Mutations in an antibody Fv designed against a bacterial copper-ion-binding protein

Target, the copper-ion-binding protein: MTTITVNGMSCQHCVASVQQALEEIPGISHVTVDLDKKLVSYDGDVEIEVVAKALSNIGFEAVVE

Starting Fv: VH: QVQLVQSGAEVKETGESLNISCKVSGNVKSLGWISWVRQMPGNGLEWMGRIYIDENLTNYRPSFQGHVTISADKSTSTAYLQWRSLKASDTAMYYCARFGVSEDPDAEPNELEVIWGQGTMVTVSS VL: EIVMTQSPLTLPVTPGAPASISCRSSQSLLLSNGTNMLDWYLQKPGQSPQLLIYLGSNRASGVPDRFSGSGSGTDFTLKISRVEAEDVGVYYCMQVRAIKDFGQGTRLEIK

Predicted structure:
Amino acid sequence: MTTITVNGMSCQHCVASVQQALEEIPGISHVTVDLDKKLVSYDGDVEIEVVAKALSNIGFEAVVE
Amino acid sequence: QVQLVQSGAEVKETGESLNISCKVSGNVKSLGWISWVRQMPGNGLEWMGRIYIDENLTNYRPSFQGHVTISADKSTSTAYLQWRSLKASDTAMYYCARFGVSEDPDAEPNELEVIWGQGTMVTVSS
Amino acid sequence: EIVMTQSPLTLPVTPGAPASISCRSSQSLLLSNGTNMLDWYLQKPGQSPQLLIYLGSNRASGVPDRFSGSGSGTDFTLKISRVEAEDVGVYYCMQVRAIKDFGQGTRLEIK
């Protein structure tokens, strides 16, 4: 399970959009979103750059540490 | 409690610049996404783009990209819609809308709240 | 690009009668988790729009229970069980993916 911070999530539309964008990535499953903490969790061995790009394409920013 | 207050009506000529504003009034944890929506006379609603003021993230509908600029000032909780050179076809009512979570303690956790500004009428004559 | 089509475009209704407005999308709005990415808004004459229904079927706070949203995927319906005079206005569906887009609107009128 991977957990990342995602900037720009502020409402239910955001949660749904982020969840869909990650679920569309081959190899990702079990996407969950914590809107209060701005956290997204998922299963899958996918490069963080792929996840960050998918989020950027729909206007959200993954915080890479 | 949260309100969006837009700047006043504008009467302009083709070729002039314009900046209209949308201020988020009230105590919120996050300013949220502010969308701009155009309504041309006698027509429906058109989503133009949005800005997440907290992090200065912007998205545009492709047909509006390059024609308007969406910006914000976090210190004043204000979003802006700007034209460098107005056209007669820019005559419309412009609304801002905040997409966020309800601050009502009685609301469901993360319940959607969409608050609209009162609108700014922009009239562009040739 | 998702095209949103509403029908009818004008809906005259006798007071107290039910009303039904259809919205169709050119692509599915249904997520794998069962969420439908569709809202309904009302713009009363001379007013700003207001949210009625979000994410397919969730009634916004303060919206009377005579309003309901149903449907899934590409076909959605807004129903008003008994139309009242204050329900006059233009109803818009809106797909709420990253690029949002409204339907063309349905003007509800009292006849």

The site comprised the target helix running from Q12, the loop before it, and patches around L35 and I58 to E61. Target H13 lay among heavy F99, heavy L112, light L55 and light V96 and hydrogen-bonded to light D39. CDR-L1 followed the helix toward target E23, while heavy W33 and CDR-H2 met the loops around target G8 and F60.

Antibody residues are marked heavy or light, and unmarked residues belong to the target. Numbering is sequential along each chain. All structures and binding outcomes were computed, not measured. Each design was built on and compared with the current lead, initially the starting Fv.

Design 1. Light L55->N replaced a CDR-L2 leucine that rested against target Q12 and H13. The design scored below the starting Fv. No reliable pose emerged, but a polar amide probably substituted poorly for the nonpolar surface beside H13.

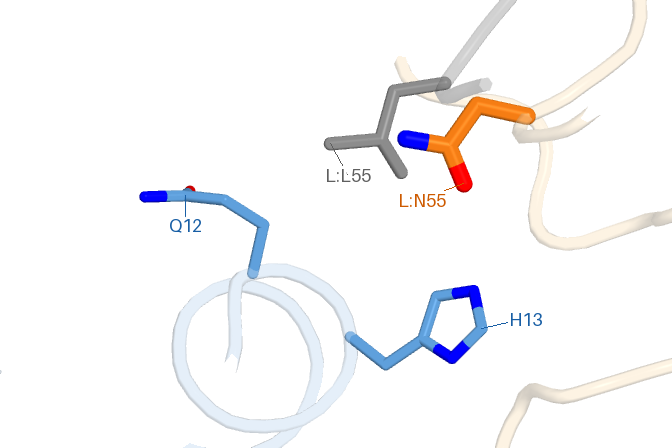
Light L55->N is shown beside target Q12 and H13, with the old side chain gray, the new one orange and target residues blue. In every panel, a dashed line is a polar contact in that particular model; a bond that most other predictions lack is treated as absent in the text.

Design 2. Heavy G100->M added a side chain where CDR-H3 grazed target S10 and C11. Predicted binding was weaker. The complex could not be modelled with confidence; the loop may have lacked room for methionine or needed glycine's backbone freedom.

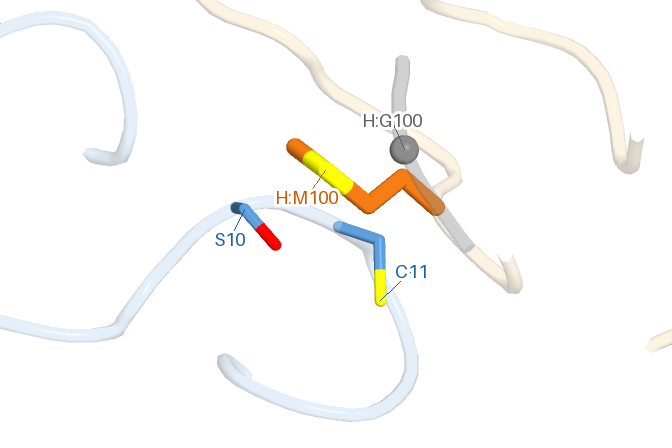
Heavy G100->M is laid onto the earlier design's pose, beside target S10 and C11.

Design 3. Heavy N56->S altered a CDR-H2 residue with no consistent target contact. The prediction was essentially unchanged, and the mutation was not kept. Serine also failed to engage the target, which probably explained the indifference.

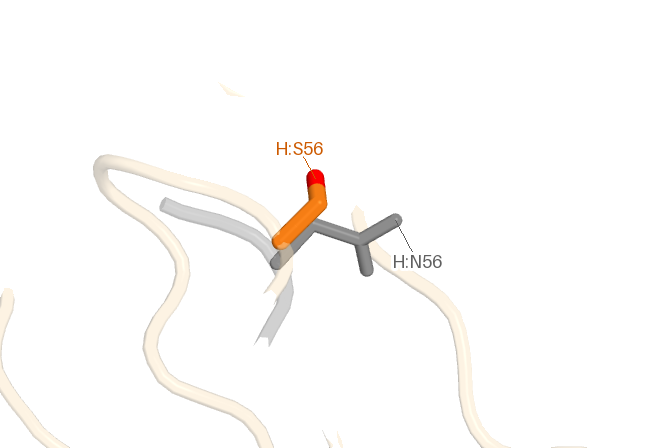
Heavy N56->S is shown with no target residue near enough to draw.

Design 4. Heavy S30->R lengthened a CDR-H1 residue that had no lasting contact with the target. It scored level with the current lead and was set aside. Arginine hydrogen-bonded to the backbone of target L35 and D36 and touched K38, while heavy K29 gained a salt bridge to D36. Such peripheral polar contacts may have barely repaid the cost of displacing water.

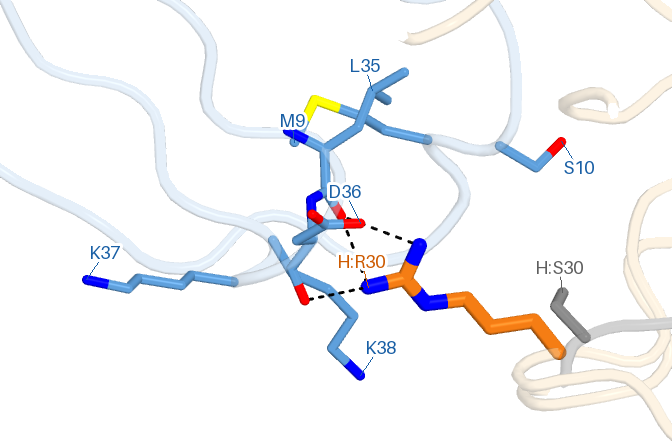
Heavy S30->R is shown with target M9, S10 and L35 to K38.

Design 5. Light R97->G removed a CDR-L3 side chain that only brushed target S17 and Q20. This design came out far ahead in the prediction and became the current lead. Glycine itself made little contact, but heavy W33 now reached target G59, light L31 reached Q19 and light M37 reached Q20. Heavy F99 and heavy V101 lost their backbone hydrogen bonds to S10. Removing the bulky arginine probably let the light chain settle against the helix.

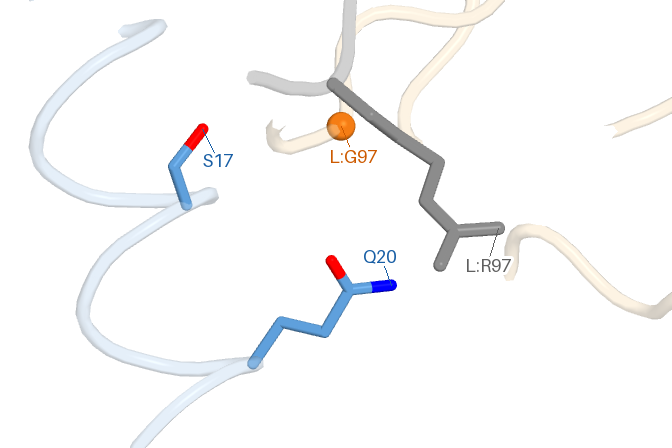
Light R97->G is shown beside target S17 and Q20.

Design 6. Heavy Y52->E exchanged a CDR-H2 ring lying against target G8 and S10 for an acidic side chain. The design was predicted to bind better and was carried forward. Glutamate only skimmed the same residues, so the contacts did not explain the gain.

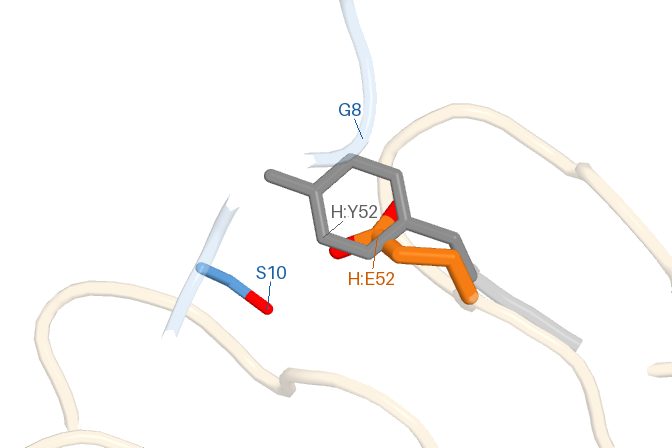
Heavy Y52->E is shown beside target G8 and S10.

Design 7. Heavy S30->V + heavy G32->Y + heavy G100->V + heavy V101->L enlarged residues that all lightly touched target S10. Heavy G100 and heavy V101 also grazed C11, and the latter L35. The design scored far below the current lead and gave no trustworthy pose. Crowding near S10 would agree with design 2, although no single mutation could be blamed.

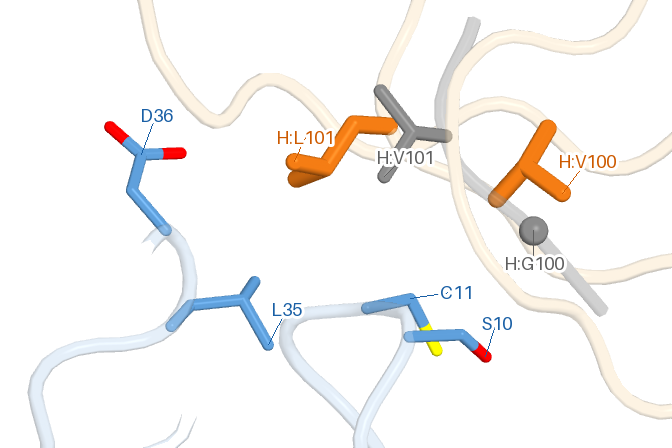
Heavy V101->L + heavy G100->V are shown with target S10, C11, L35 and D36.

Design 8. Light S32->T added a methyl group to a CDR-L1 residue that hydrogen-bonded to target E23 through its backbone and side chain. Predicted binding stayed about the same, and the current lead stood. Threonine added some packing on E23 and preserved the bonds, suggesting that either hydroxyl residue served.

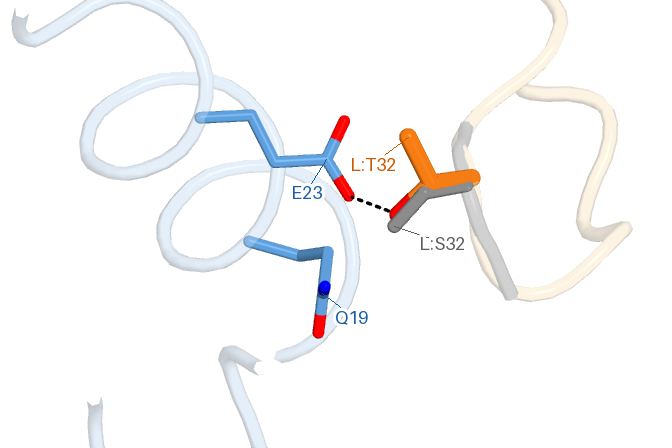
Light S32->T is shown beside target Q19 and E23.

Design 9. Heavy T58->K + light S32->T + light A98->K + light K100->F were made together. Beforehand, heavy T58 grazed target G59, light S32 bonded to E23, light A98 lay against I58, and light K100 had no stable contact. The combination scored above the current lead and replaced it. Light K98 formed a salt bridge with target E24 and a backbone hydrogen bond to Q20, and lay along A21 and I58. Light F100 joined the residues around H13, light T32 behaved as in design 8, and heavy K58 made only slight contact. Heavy W33 also reached C14, while CDR-H2 lost contacts with N7, I58 and E61. Better enclosure of H13 was a plausible cause, but the design isolated no mutation.

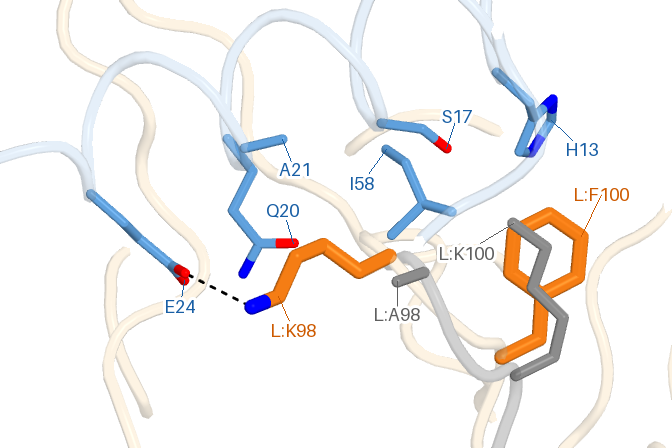
Light A98->K + light K100->F are shown with target H13, S17, Q20, A21, E24 and I58.

Design 10. Heavy K29->S removed a CDR-H1 charge that had no persistent partner on the target. The design came out even in the prediction and was not adopted. Serine found no partner either, consistent with a position outside the interface.

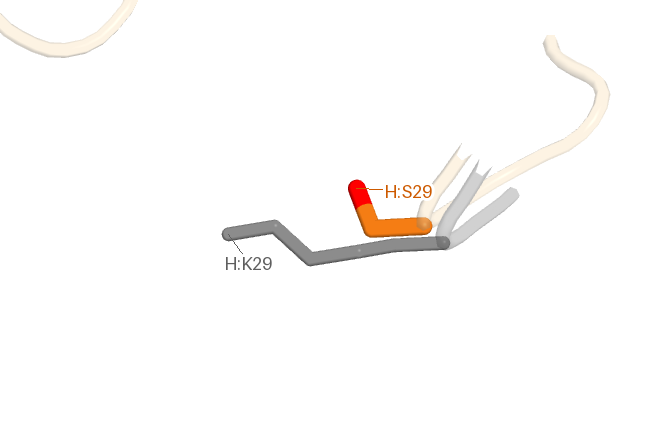
Heavy K29->S is shown with no target residue in drawing range.

Design 11. Heavy N110->G stripped the side chain from a CDR-H3 residue that touched target L35, hydrogen-bonded to D36 and bonded through its backbone to Q12. Predicted binding hardly moved, so the current lead remained. The Q12 bond survived and heavy V101 gained contact with C11, suggesting that the lost side-chain contacts were dispensable.

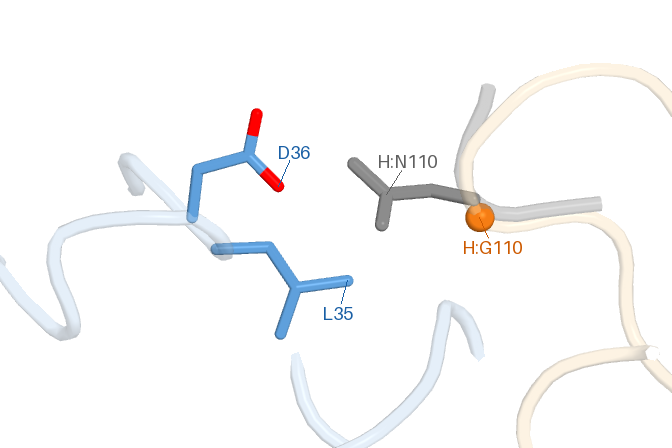
Heavy N110->G is shown beside target L35 and D36.

Design 12. Heavy S30->K + heavy E52->K + light D39->Q + light Y54->P changed both chains. Light D39 had hydrogen-bonded to and lain against target H13. The others made glancing contacts: heavy S30 with S10, heavy E52 with G8, and the framework residue light Y54 with Q12 and H13. Predicted binding was much weaker, and no dependable pose was found. Losing the carboxylate beside H13 or forcing proline into the framework could have been responsible, as could the added lysines.

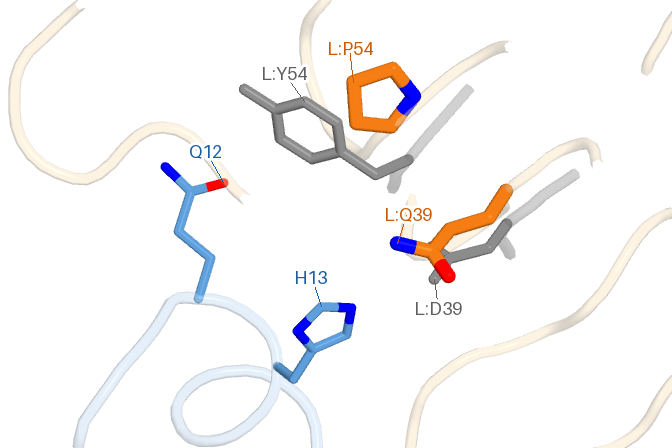
Light D39->Q + light Y54->P are shown with target Q12 and H13.

Design 13. Light K98->A reversed one mutation of design 9, removing the lysine that bridged to target E24 and touched Q20, A21 and I58. The design scored about the same as the current lead, which kept its lysine. Alanine retained the backbone bond to Q20 and the I58 contact, and CDR-H2 made contacts with N7, I58 and E61 again. The salt bridge therefore seemed unnecessary. With design 8, this pointed toward light F100 or heavy K58 as the source of the earlier gain, without separating them.

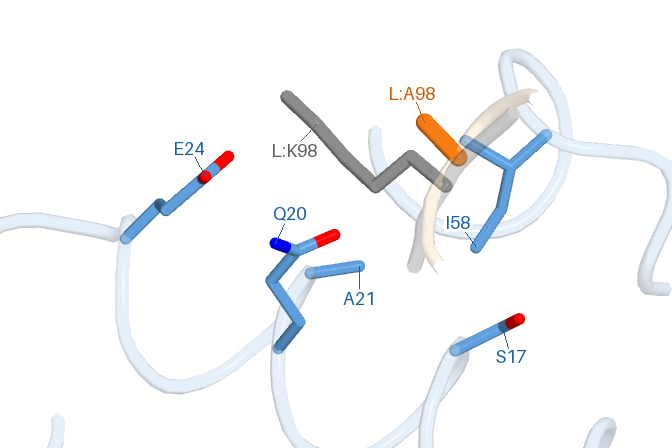
Light K98->A is shown with target S17, Q20, A21, E24 and I58.

Design 14. Heavy R50->S + heavy E111->F + heavy L112->V + light N33->S were combined. Heavy R50 had hydrogen-bonded to target S17 and heavy L112 had pressed against C11 and H13, while heavy E111 grazed Q12 and light N33 grazed Q19 and E23. The design was predicted to bind about equally well and was not kept. Heavy V112 shifted to Q12, heavy S50 and heavy F111 had no regular contacts, light S33 remained marginal, and heavy N110 lost its bond to Q12. Either the lost contacts mattered little or opposing effects cancelled.

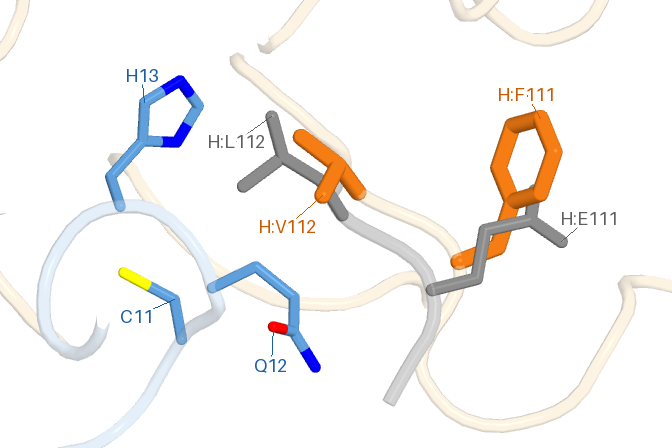
Heavy L112->V + heavy E111->F are shown with target C11, Q12 and H13.

Design 15. Heavy E111->R reversed the charge of a CDR-H3 residue at the edge of target Q12. The prediction showed no clear difference, and the current lead was retained. Arginine stayed just as peripheral, although heavy V101 gained contact with C11. Charge appeared to matter little here.

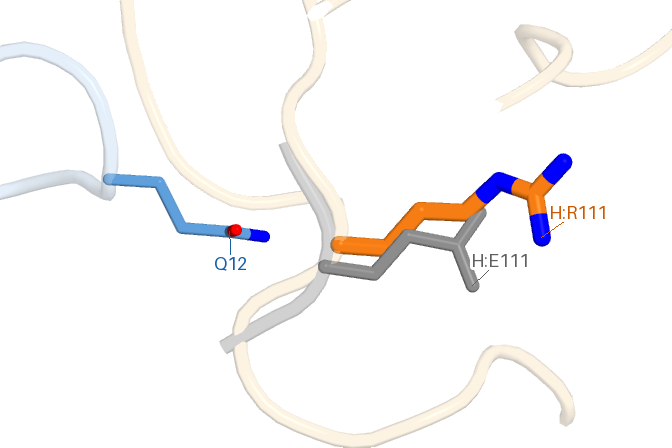
Heavy E111->R is shown beside target Q12.

Design 16. Heavy L57->I moved the branch point of a CDR-H2 side chain that loosely touched target N7, G8, G59 and E61. The design came out far behind in the prediction. Isoleucine settled on G59, heavy E52 on G8 and heavy E55 on N7, while light D39 lost its packing against H13. Branching next to the backbone may have shifted the loop and the fit of the Fv.

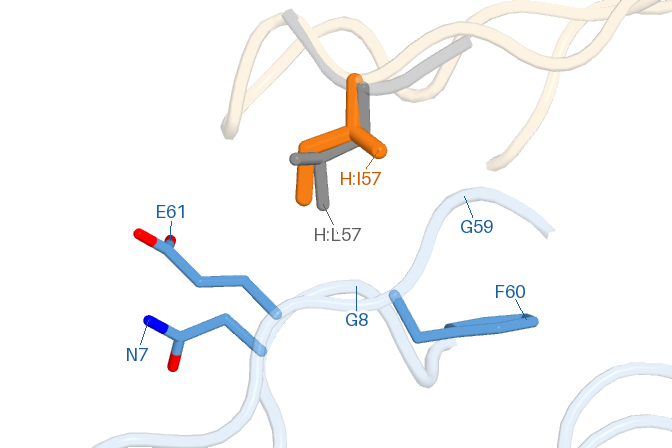
Heavy L57->I is shown with target N7, G8, G59, F60 and E61.

Design 17. Heavy L57->V shortened the same leucine near target N7, G8, G59 and E61. It was predicted to bind far worse than the current lead. Valine also rested on G59, with no changes elsewhere, so the contacts did not account for the drop. Valine and isoleucine both branch at the beta carbon, which suggested a shared problem of shape.

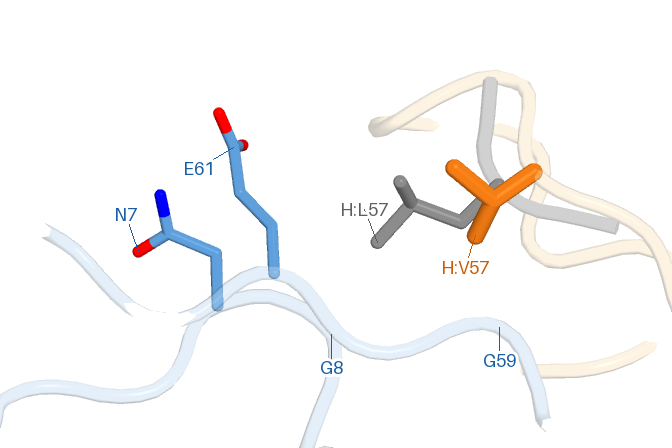
Heavy L57->V is shown with target N7, G8, G59 and E61.

Design 18. Light G97->M placed a long side chain on the CDR-L3 glycine, whose backbone by then hydrogen-bonded to target S17. The design scored far below the current lead. That bond persisted and CDR-H2 gained contacts with N7 and E61, but light L31 lost contact with E23, light T32 its backbone bond to E23, and light M37 its contact with Q20. As with the original arginine, bulk here probably held CDR-L1 away from the helix.

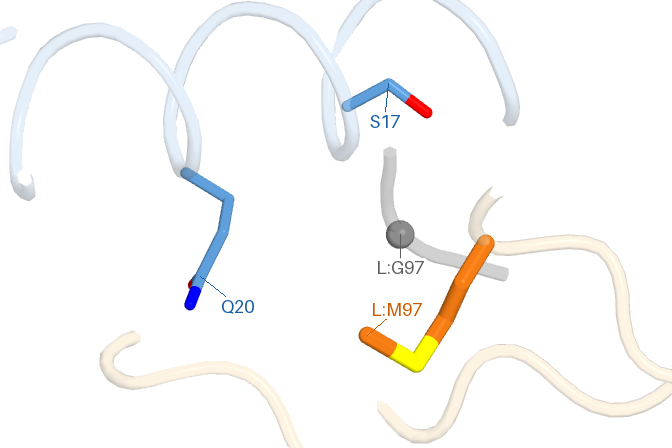
Light G97->M is shown beside target S17 and Q20.

Design 9 was the best overall, with a confidently modelled interface and much stronger predicted binding than the starting Fv. It carried heavy Y52->E + heavy T58->K + light S32->T + light R97->G + light A98->K + light K100->F.

Final Fv: VH: QVQLVQSGAEVKETGESLNISCKVSGNVKSLGWISWVRQMPGNGLEWMGRIEIDENLKNYRPSFQGHVTISADKSTSTAYLQWRSLKASDTAMYYCARFGVSEDPDAEPNELEVIWGQGTMVTVSS VL: EIVMTQSPLTLPVTPGAPASISCRSSQSLLLTNGTNMLDWYLQKPGQSPQLLIYLGSNRASGVPDRFSGSGSGTDFTLKISRVEAEDVGVYYCMQVGKIFDFGQGTRLEIK

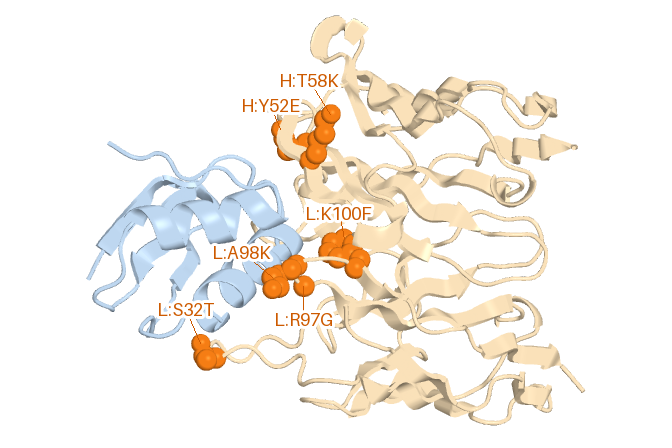
The whole final complex is shown with the target pale blue, the Fv pale orange and side chains that differ from the start as orange spheres.

The predictions favored a binder that enclosed target H13 and lay closely along its helix. Aromatic and aliphatic side chains (heavy F99, heavy L112, light V96 and light F100) surrounded the histidine, with light D39 as its hydrogen-bond partner and nonpolar light L55 beside Q12. Along the helix, light L31 and light M37 supplied packing, and serine or threonine at light 32 bonded to E23. Heavy W33, never mutated, spanned G8, C14, G59 and F60. The clearest single-position preferences were glycine at light 97, leucine at heavy 57 and light 55, and glutamate over tyrosine at heavy 52. The predictions disfavored long side chains at light 97, beta-branching at heavy 57, and added bulk at heavy 100 facing S10 and C11. Extra polar contacts at the rim, to target E24 or D36, brought no clear predicted benefit.